The target is a DUF4878 domain-containing protein from the Bacteroidota/Chlorobiota group. Its site combines largely hydrophobic stretches of helix and strand with loops rich in polar and charged residues.

Target sequence: MKRIAIFSLVALFLSCAGKQDLSPSETSKIVVESFYNKDNTTLKKHTTPEGFEGLKMIQDLMTAGKSGDSNFKVLEETSDDKTAWVRFTTSYEENPELFKLLKVDGQWKVTQQGPREKGPF

The binder is a nanobody of 124 residues, numbered sequentially rather than by an antibody scheme.

Starting sequence: QVQLQESGGGLVQPGGSLRLSCAASGFTFSEYSLSWVRQAPEKGLEWVSTISGDGSNTYYKDSVKGRFTVSRDNAKNTLYLQMNSLKPEDAAQYYCARNQGSLQPGLLLFLDLRGQGTQVTVSS

Computed backbone of the complex, before any changes:
């Protein structure tokens, strides 16, 4: 009986210790990889509703996904407590990409940019 | 309702020319940077060109520089792509899109694509 109580406490600590706040860069990597491999469950989890809608529209025009190592590399990153920007490269695309992120309920989510929004870089 | 309608595609021989048009409605056209993108069968979407809202900045994929010219007429709410010296590898469905966010050239994600596109076929 005493050994069962120890397992319950350890399970709680493992559950708490297993939760990590993802950085803007880690979130951006998950989003771009999920987009290209068409994992839309993961994609939706790490985007705002607006971000998901925008990315899904582009993804629907593509006939094939991409797989393999993304070779994700951050070129530039900036953040404050509410907003982040990540410019990065992958093996999926010829040119660098730029994501805007918002902190929503303690988690970074990729969102679409406003039509005239000037990035920091 | 936002609309983008591409036209001007067709069949042309290598070395030939086409002029694509994109008629826009339902938004303030001059407030948006616009892009041309293309998709060949069984291939991903490829960025071709971008033009700023006032038309003062233009950007091109390296393989089309010197052959393609992007322009806009904000009085007519129309985007253009003049394509000269066409090659077989330029054959694709061409779409116009509103850029959302930064003017950075080559951004492909977060384009607002609405139209059916227009087919460009080169040779054969």
């Amino acid at each position: 009986m005493k050994r069962i109580a120890i397992f319950s406490l350890v399970a709680l600590f493992l559950s708490c210790a297993g939760k990590q706040d993802l950085s803007p860069s880690e979130t951006s990597k998950i989003v771009v990889e999920s987009f290209y491999n068409k994992d839309n469950t993961t994609l939706k989890k790490h985007t705002t509703p607006e971000g998901f809608e925008g990315l899904k529209m582009i993804q629907d025009l593509m006939t094939a996904g991409k797989s393999g190592d993304s070779n994700f590399k951050v070129l530039e990153e900036t953040s404050d407590d509410k907003t982040a920007w990540v410019r990065f490269t992958t093996s999926y695309e010829e040119n660098p990409e730029l994501f805007k992120l918002l902190k929503v309920d303690g988690q970074w989510k990729v969102t679409q940019q406003g039509p005239r929004e000037k990035g920091p870089f | 309702q936002v609309q983008l309608q591409e036209s001007g595609g067709g069949l042309v021989q290598p070395g030939g020319s086409l002029r694509l048009s994109c008629a826009a409605s339902g938004f303030t056209f001059s407030e948006y940077s616009l892009s041309w993108v293309r998709q060949a069968p069984e291939k991903g979407l490829e960025w071709v060109s971008t033009i700023s809202g006032d038309g003062s900045n233009t950007y091109y994929k390296d393989s089309v520089k010197g052959r393609f010219t992007v322009s806009r007429d904000n009085a007519k709410n129309t985007l253009y792509l003049q394509m000269n010296s066409l090659k077989p590898e330029d054959a694709a469905q061409y779409y116009c899109a509103r850029n959302q966010g930064s003017l950075q050239p080559g951004l492909l994600l977060f384009l607002d694509l609405r139209g059916q596109g227009t087919q460009v076929t080169v040779s054969s």

All structures and binding effects given here, however plausible, are computed rather than measured. Each mutant is made from, and compared with, the best design so far, called the reference.

At the start, CDR3 supplies most of the interface. Binder L109 rests on target F35, L55, E97 and F99, binder F110 lies against a patch including target G51, L55 and V110, and binder residues 100 to 102 follow the target loop from Q112 to E117. CDR1 and the framework add further contacts.

Following L108V + D112P, the binder is predicted to bind the target more weakly. In the reference, the backbone of binder L108 hydrogen-bonds to target E97, while binder D112 only grazes target M57. The mutant has no reliable pose from which to read new contacts. Valine and proline both restrict the backbone and could distort CDR3, but their effects cannot be separated. Neither is kept.

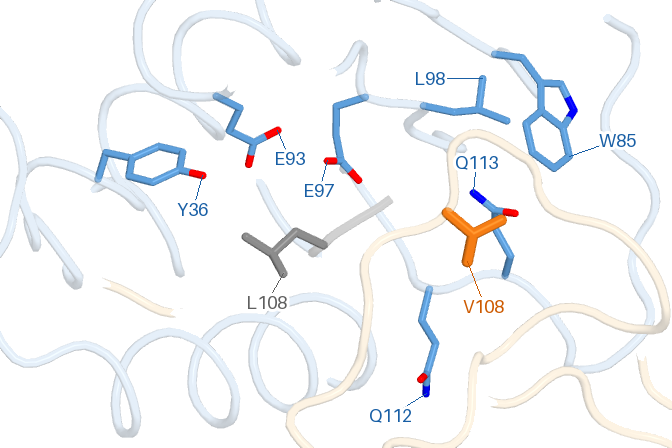
L108V, laid onto the reference pose near target Y36, E93 and E97, with the old side chain gray, the new one orange and target residues blue. Only one of the repeated predictions is pictured each time, with dashes for its possible hydrogen bonds; some don't hold up in repeat predictions, and the text doesn't count them.

When it comes to L113W, predicted binding to the target gets worse. Binder L113, at the end of CDR3, sits against I58 and L61 on a target helix, a natural match of aliphatic side chains. The tryptophan mutant cannot be placed with confidence, so it is only an inference that the rigid indole is too bulky here. Leucine stays.

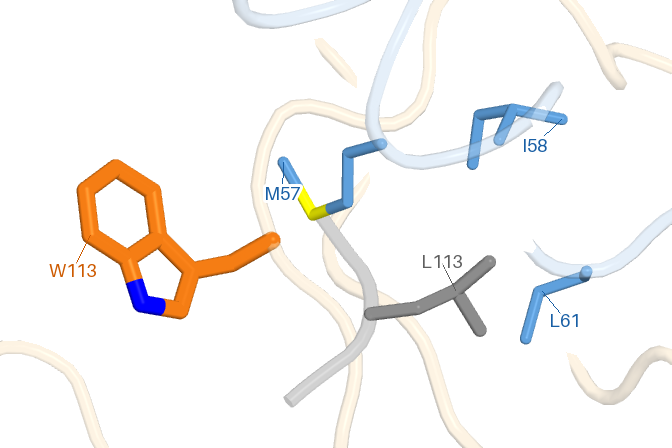
L113W beside target M57, I58 and L61.

Versus the reference, Q100K + G101P is computed to bind worse. Binder Q100 lies against target Q112, and binder G101 makes a main-chain hydrogen bond with target G114. The mutant's position is uncertain. Proline lacks an amide hydrogen and cannot adopt many of glycine's conformations, so it may disrupt this pairing, although the charge of lysine could also contribute. The reference is unchanged.

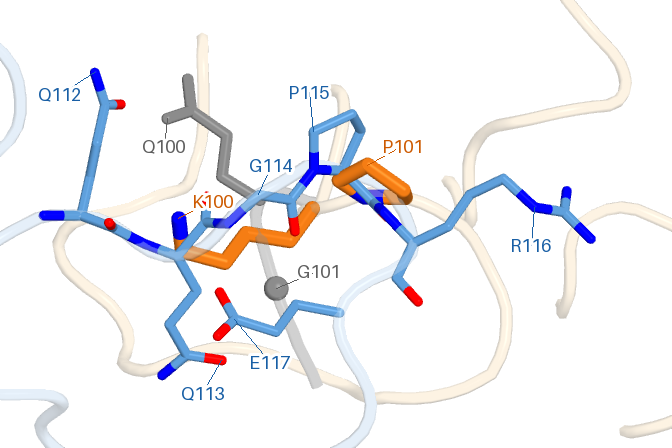
Q100K + G101P, laid onto the reference pose along target Q112 to E117.

With Y32I + L113W, the binder may well, by prediction, bind the target less avidly. The first substitution removes the CDR1 ring that rests on target P115, and the second again replaces the leucine facing target I58 and L61. No dependable pose emerges. Since L113W is unfavorable alone, the result says little about Y32I, and both are set aside.

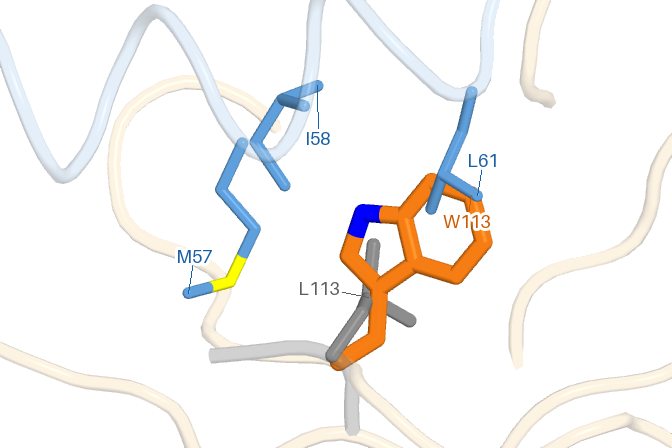
L113W, laid onto the reference pose near target M57, I58 and L61.

Given G53P + D112S, the mutant is expected to surpass the reference in binding the target. Binder position 53, in CDR2, has no persistent target contact before or after, and S112 merely brushes target M57, as the aspartate does. Elsewhere, framework Q39 gains a hydrogen bond to the backbone of target T63. The local contacts do not explain the gain. Proline might steady CDR2, or losing a charge might help CDR3, but neither substitution is tested alone. This mutant becomes the reference.

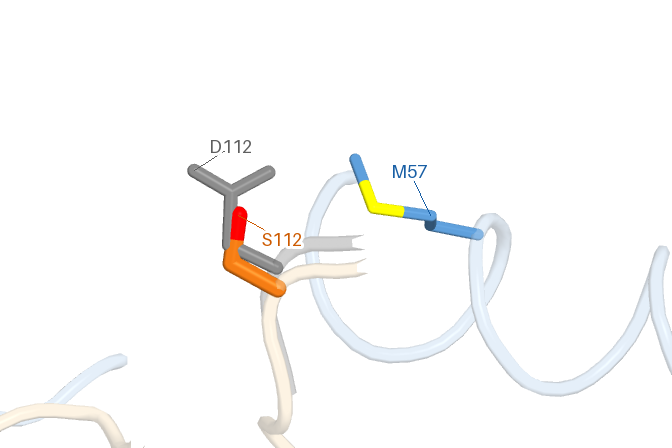
D112S next to target M57.

The S33A + Q100K mutant is set against the reference, and its predicted binding is far inferior. Binder S33, in CDR1, has no lasting contact with the target, whereas binder Q100 leans on target Q112. The new complex is too uncertain to interpret. Lysine at 100 has now appeared in two unfavorable pairs, which casts suspicion on it, but S33 could matter to the binder's own structure. Neither substitution is retained.

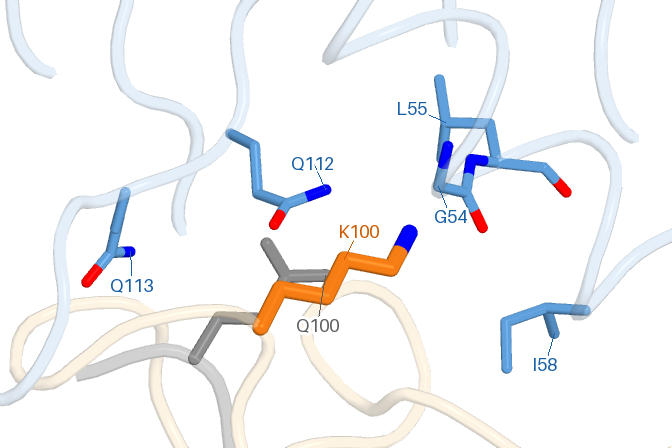
Q100K, laid onto the reference pose near target G54, L55 and Q112.

Following L108M, the binder is predicted to bind the target more strongly. In the current reference, binder L108 lies against target E93. Methionine keeps the backbone hydrogen bond to target E97, but the pose shifts and the residue now nestles among target V32, F35, L55, E97 and F99. Its flexible, unbranched side chain probably reaches this mostly hydrophobic surface more easily than leucine can.

The shift affects other residues too. Framework V37 and L45 gain contact with target I58, while binder L107 leaves target E97 and L98, and binder L109 leaves target F35. L108M is carried forward.

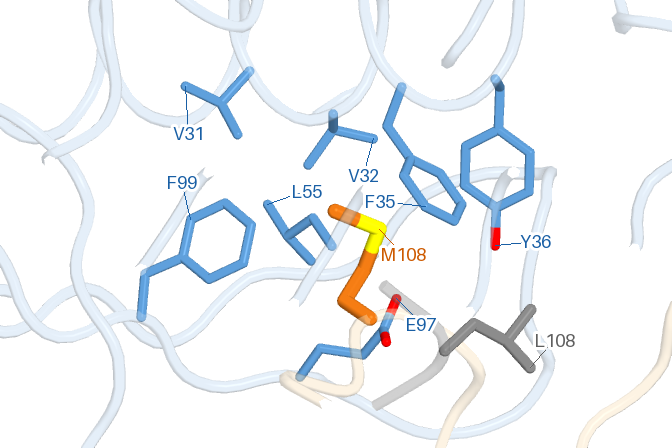
L108M among target V32, F35, L55 and F99, with the old binder laid onto the new pose.

Now, when it comes to Q100T, computed binding stays about where it was. Binder Q100 rests on target Q112, whereas the shorter threonine only skims target Q112 to P115. The glutamine's packing thus appears dispensable in this reference, at least when a small, neutral, polar residue replaces it. With nothing gained, Q100 stays.

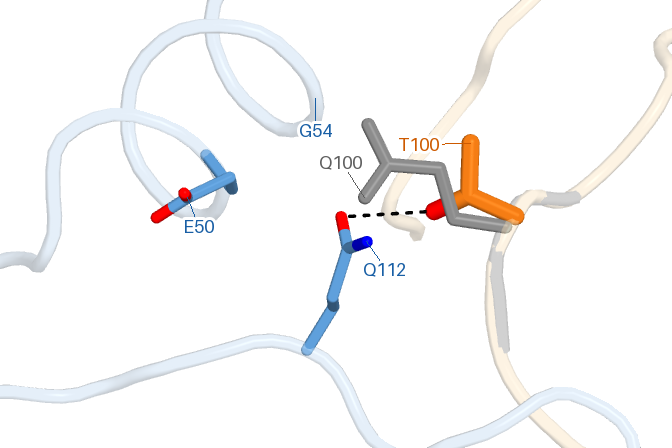
Q100T near target E50, G54 and Q112.

Versus the reference, Q100N + M108V is predicted to bind far worse. Both binder side chains become shorter, one beside target Q112 and the other at the patch around target F35 and F99, and no trustworthy pose is found. The tolerance of threonine at 100 points toward valine, which probably lacks methionine's reach, though asparagine is not tested alone. The pair is dropped.

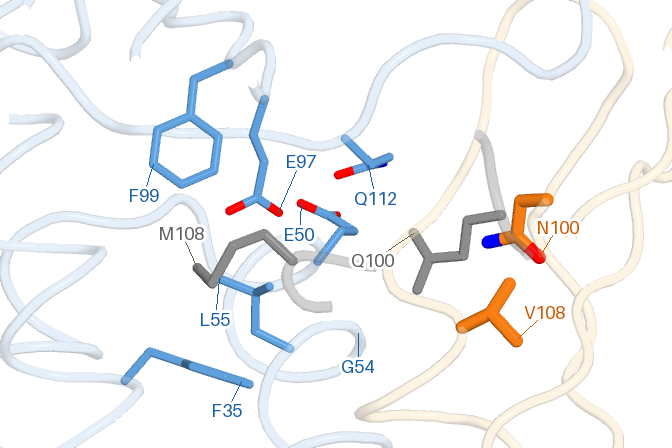
Q100N + M108V, laid onto the reference pose near target F35, L55, F99 and Q112.

With G101P + M108E, the modelled binder may well bind the target far less avidly. Binder G101 now only lightly touches target Q113 to P115, while M108 occupies the hydrophobic patch. The mutant has no well-defined placement. Glutamate would bring a negative charge among nonpolar side chains and close to target E97, and proline could bend CDR3 away from the target loop. Either might account for the loss, and neither is kept.

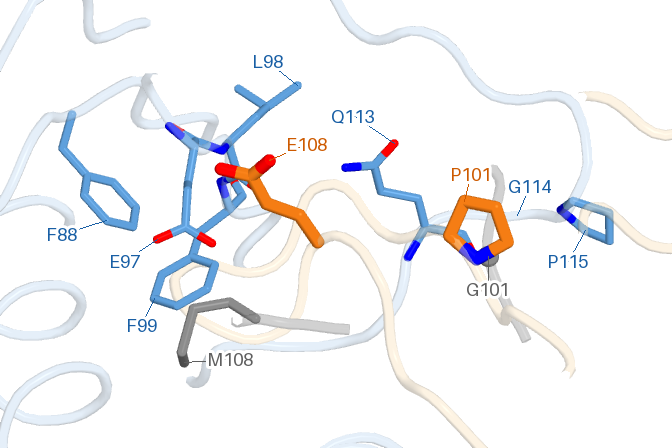
G101P + M108E, laid onto the reference pose near target F88, E97, F99 and G114.

Given G101E + S102T, the mutant is expected to fall far short of the reference in binding the target. Binder S102 hydrogen-bonds to target Q113 and to the backbone of target E117, and pairs its main chain with that of target G114. What becomes of these bonds is unclear, as the mutant cannot be positioned reliably. So close a fit may leave little room for threonine's methyl group or for a side chain at 101. Glycine and serine remain.

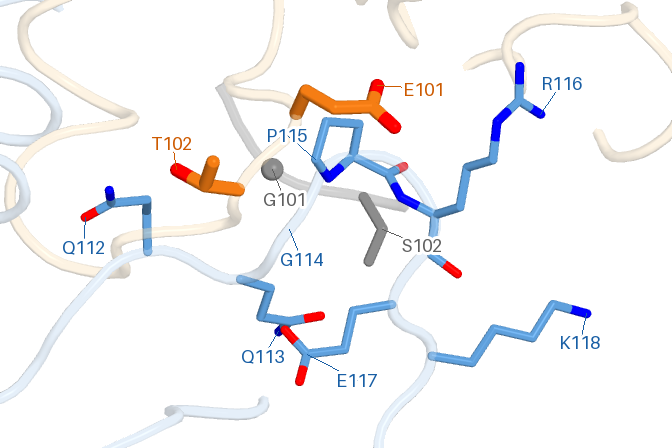
G101E + S102T, laid onto the reference pose along target Q112 to K118.

The L103F + L107I mutant is set against the reference, and its computed binding is superior. Binder position 103 makes no sustained target contact with either side chain. At 107, isoleucine keeps leucine's packing against target Y36 and I58, but the backbone hydrogen bond moves from target E97 to E93. Binder Q100 gains a hydrogen bond to the backbone of target E50, while binder M108 gives up its contacts with target L55 and E97.

Isoleucine branches closer to the backbone and may settle CDR3 into a better arrangement, but an indirect effect of F103 cannot be excluded. Both substitutions enter the reference.

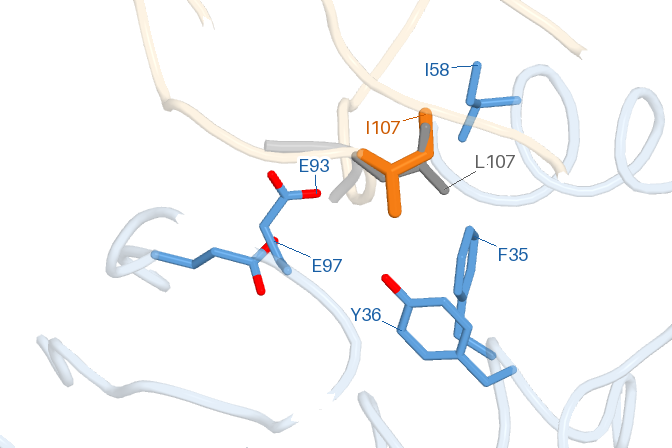
L107I with target F35, Y36, I58, E93 and E97.

Following F110V, the binder is predicted to bind the target far more weakly. Binder F110 spans target G51 and L55 on a helix and target V110, T111 and Q112 nearby. The valine mutant yields no credible pose. Target G51, having no side chain, plausibly leaves room that a broad ring fills and valine cannot, so hydrophobicity alone seems insufficient. F110 is retained.

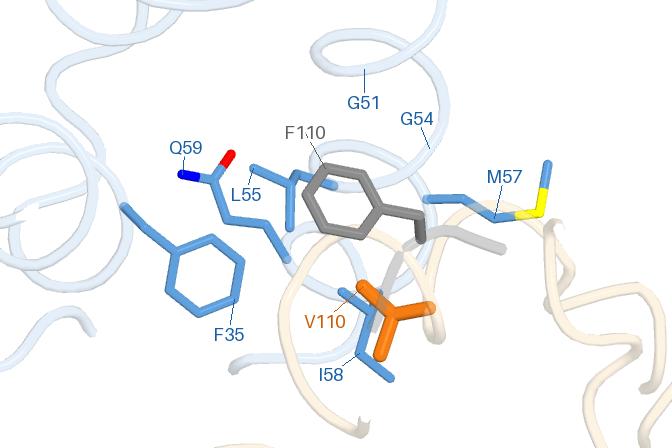
F110V, laid onto the reference pose near target G51, G54, L55 and I58.

When it comes to P105N + F110N, predicted binding gets far worse. The binder adopts a different pose. Where binder P105 rests on target N95, asparagine scarcely reaches target E93 and N95. Binder N110 hydrogen-bonds to the backbone of target Q113, but the ring's packing is gone. A polar bond is probably poor compensation for that nonpolar surface, consistent with F110V, though losing proline may add to the cost. The reference stands.

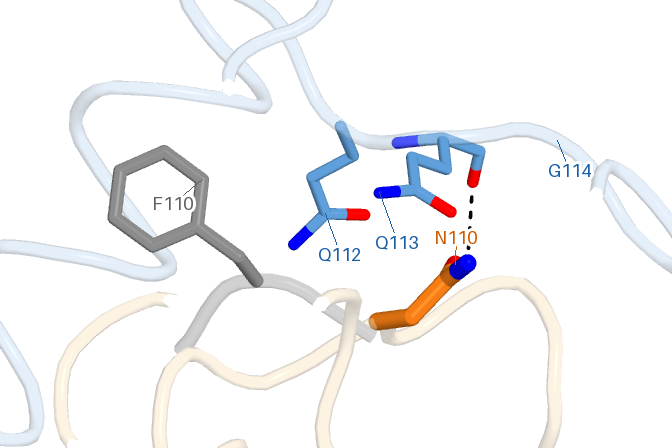
F110N near target Q112, Q113 and G114, with the old binder laid onto the new pose.

Versus the reference, I107V is computed to bind far worse. Binder I107 bridges target Y36 and I58 and hydrogen-bonds through its backbone to target E93, whereas valine makes only a glancing contact with target Q113. The framework also suffers: binder V37 parts from target I58, and binder Q39 and D62 lose hydrogen bonds to target T63 and E94, respectively. Leucine and isoleucine both reach Y36 and I58, so valine, one carbon smaller, is probably too short to anchor the loop. Isoleucine stays.

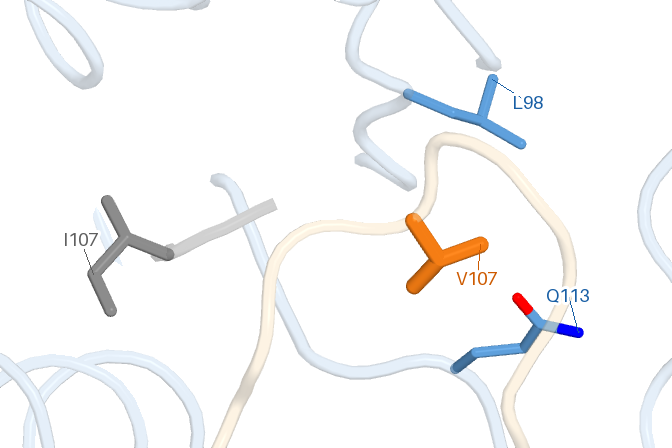
I107V near target L98 and Q113, with the old binder laid onto the new pose.

With G101L + F110Q, the prediction is that the binder may well bind the target much less avidly. Leucine adds bulk where binder G101 passes close to target Q113 to P115, and glutamine replaces the ring lying on target G51 and L55. The resulting pose is unresolved. The other substitutions at 110 suggest that losing the ring could suffice, leaving the effect of G101L unknown. Neither is adopted.

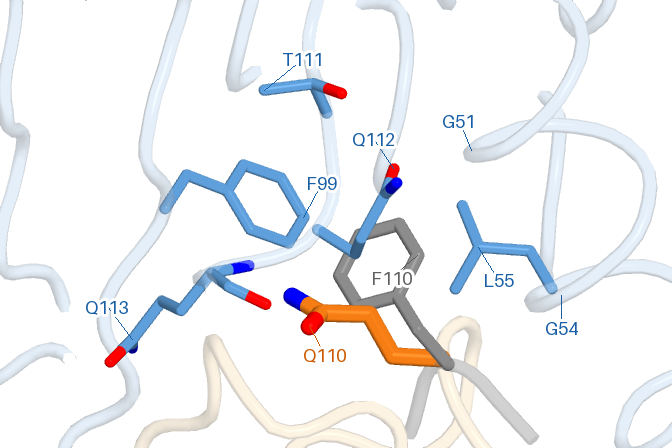
F110Q, laid onto the reference pose near target G51, L55, T111 and Q112.

The best design overall carries G53P + L103F + L107I + L108M + D112S. It is predicted to bind far better than the start, with a confidently modelled interface in which binder P53 now rests on target R116.

Final sequence: QVQLQESGGGLVQPGGSLRLSCAASGFTFSEYSLSWVRQAPEKGLEWVSTISPDGSNTYYKDSVKGRFTVSRDNAKNTLYLQMNSLKPEDAAQYYCARNQGSFQPGIMLFLSLRGQGTQVTVSS

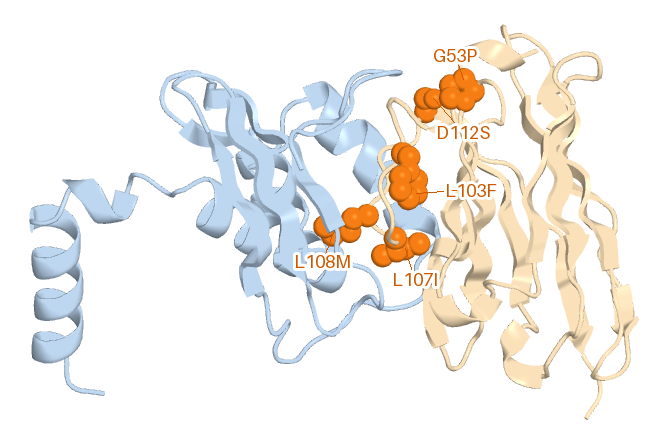
The whole final complex, with the target pale blue, the binder pale orange and side chains that differ from the start as orange spheres.

Against this target, the predictions favor a CDR3 with well-fitted hydrophobic side chains: isoleucine at 107 against target Y36 and I58, methionine at 108 among target V32, F35, Y36, F88 and F99, and phenylalanine at 110 over target G51, L55 and V110. They also favor keeping the small binder residues G101 and S102 beside the target loop around G114, although that evidence comes from paired substitutions. Binder position 100 accepts glutamine or, where tested, threonine. Framework V37, L45 and Y95 cover the target surface around I58 and L61, and binder K61 forms a salt bridge with target E94, but these positions are not varied.

The clearest things to avoid are a smaller side chain at binder position 107, loss of the ring at 110 and tryptophan at 113. Lysine at 100, replacements for glycine at 101, and valine or glutamate at 108 are also disfavored, with less certainty because each appears only alongside another substitution.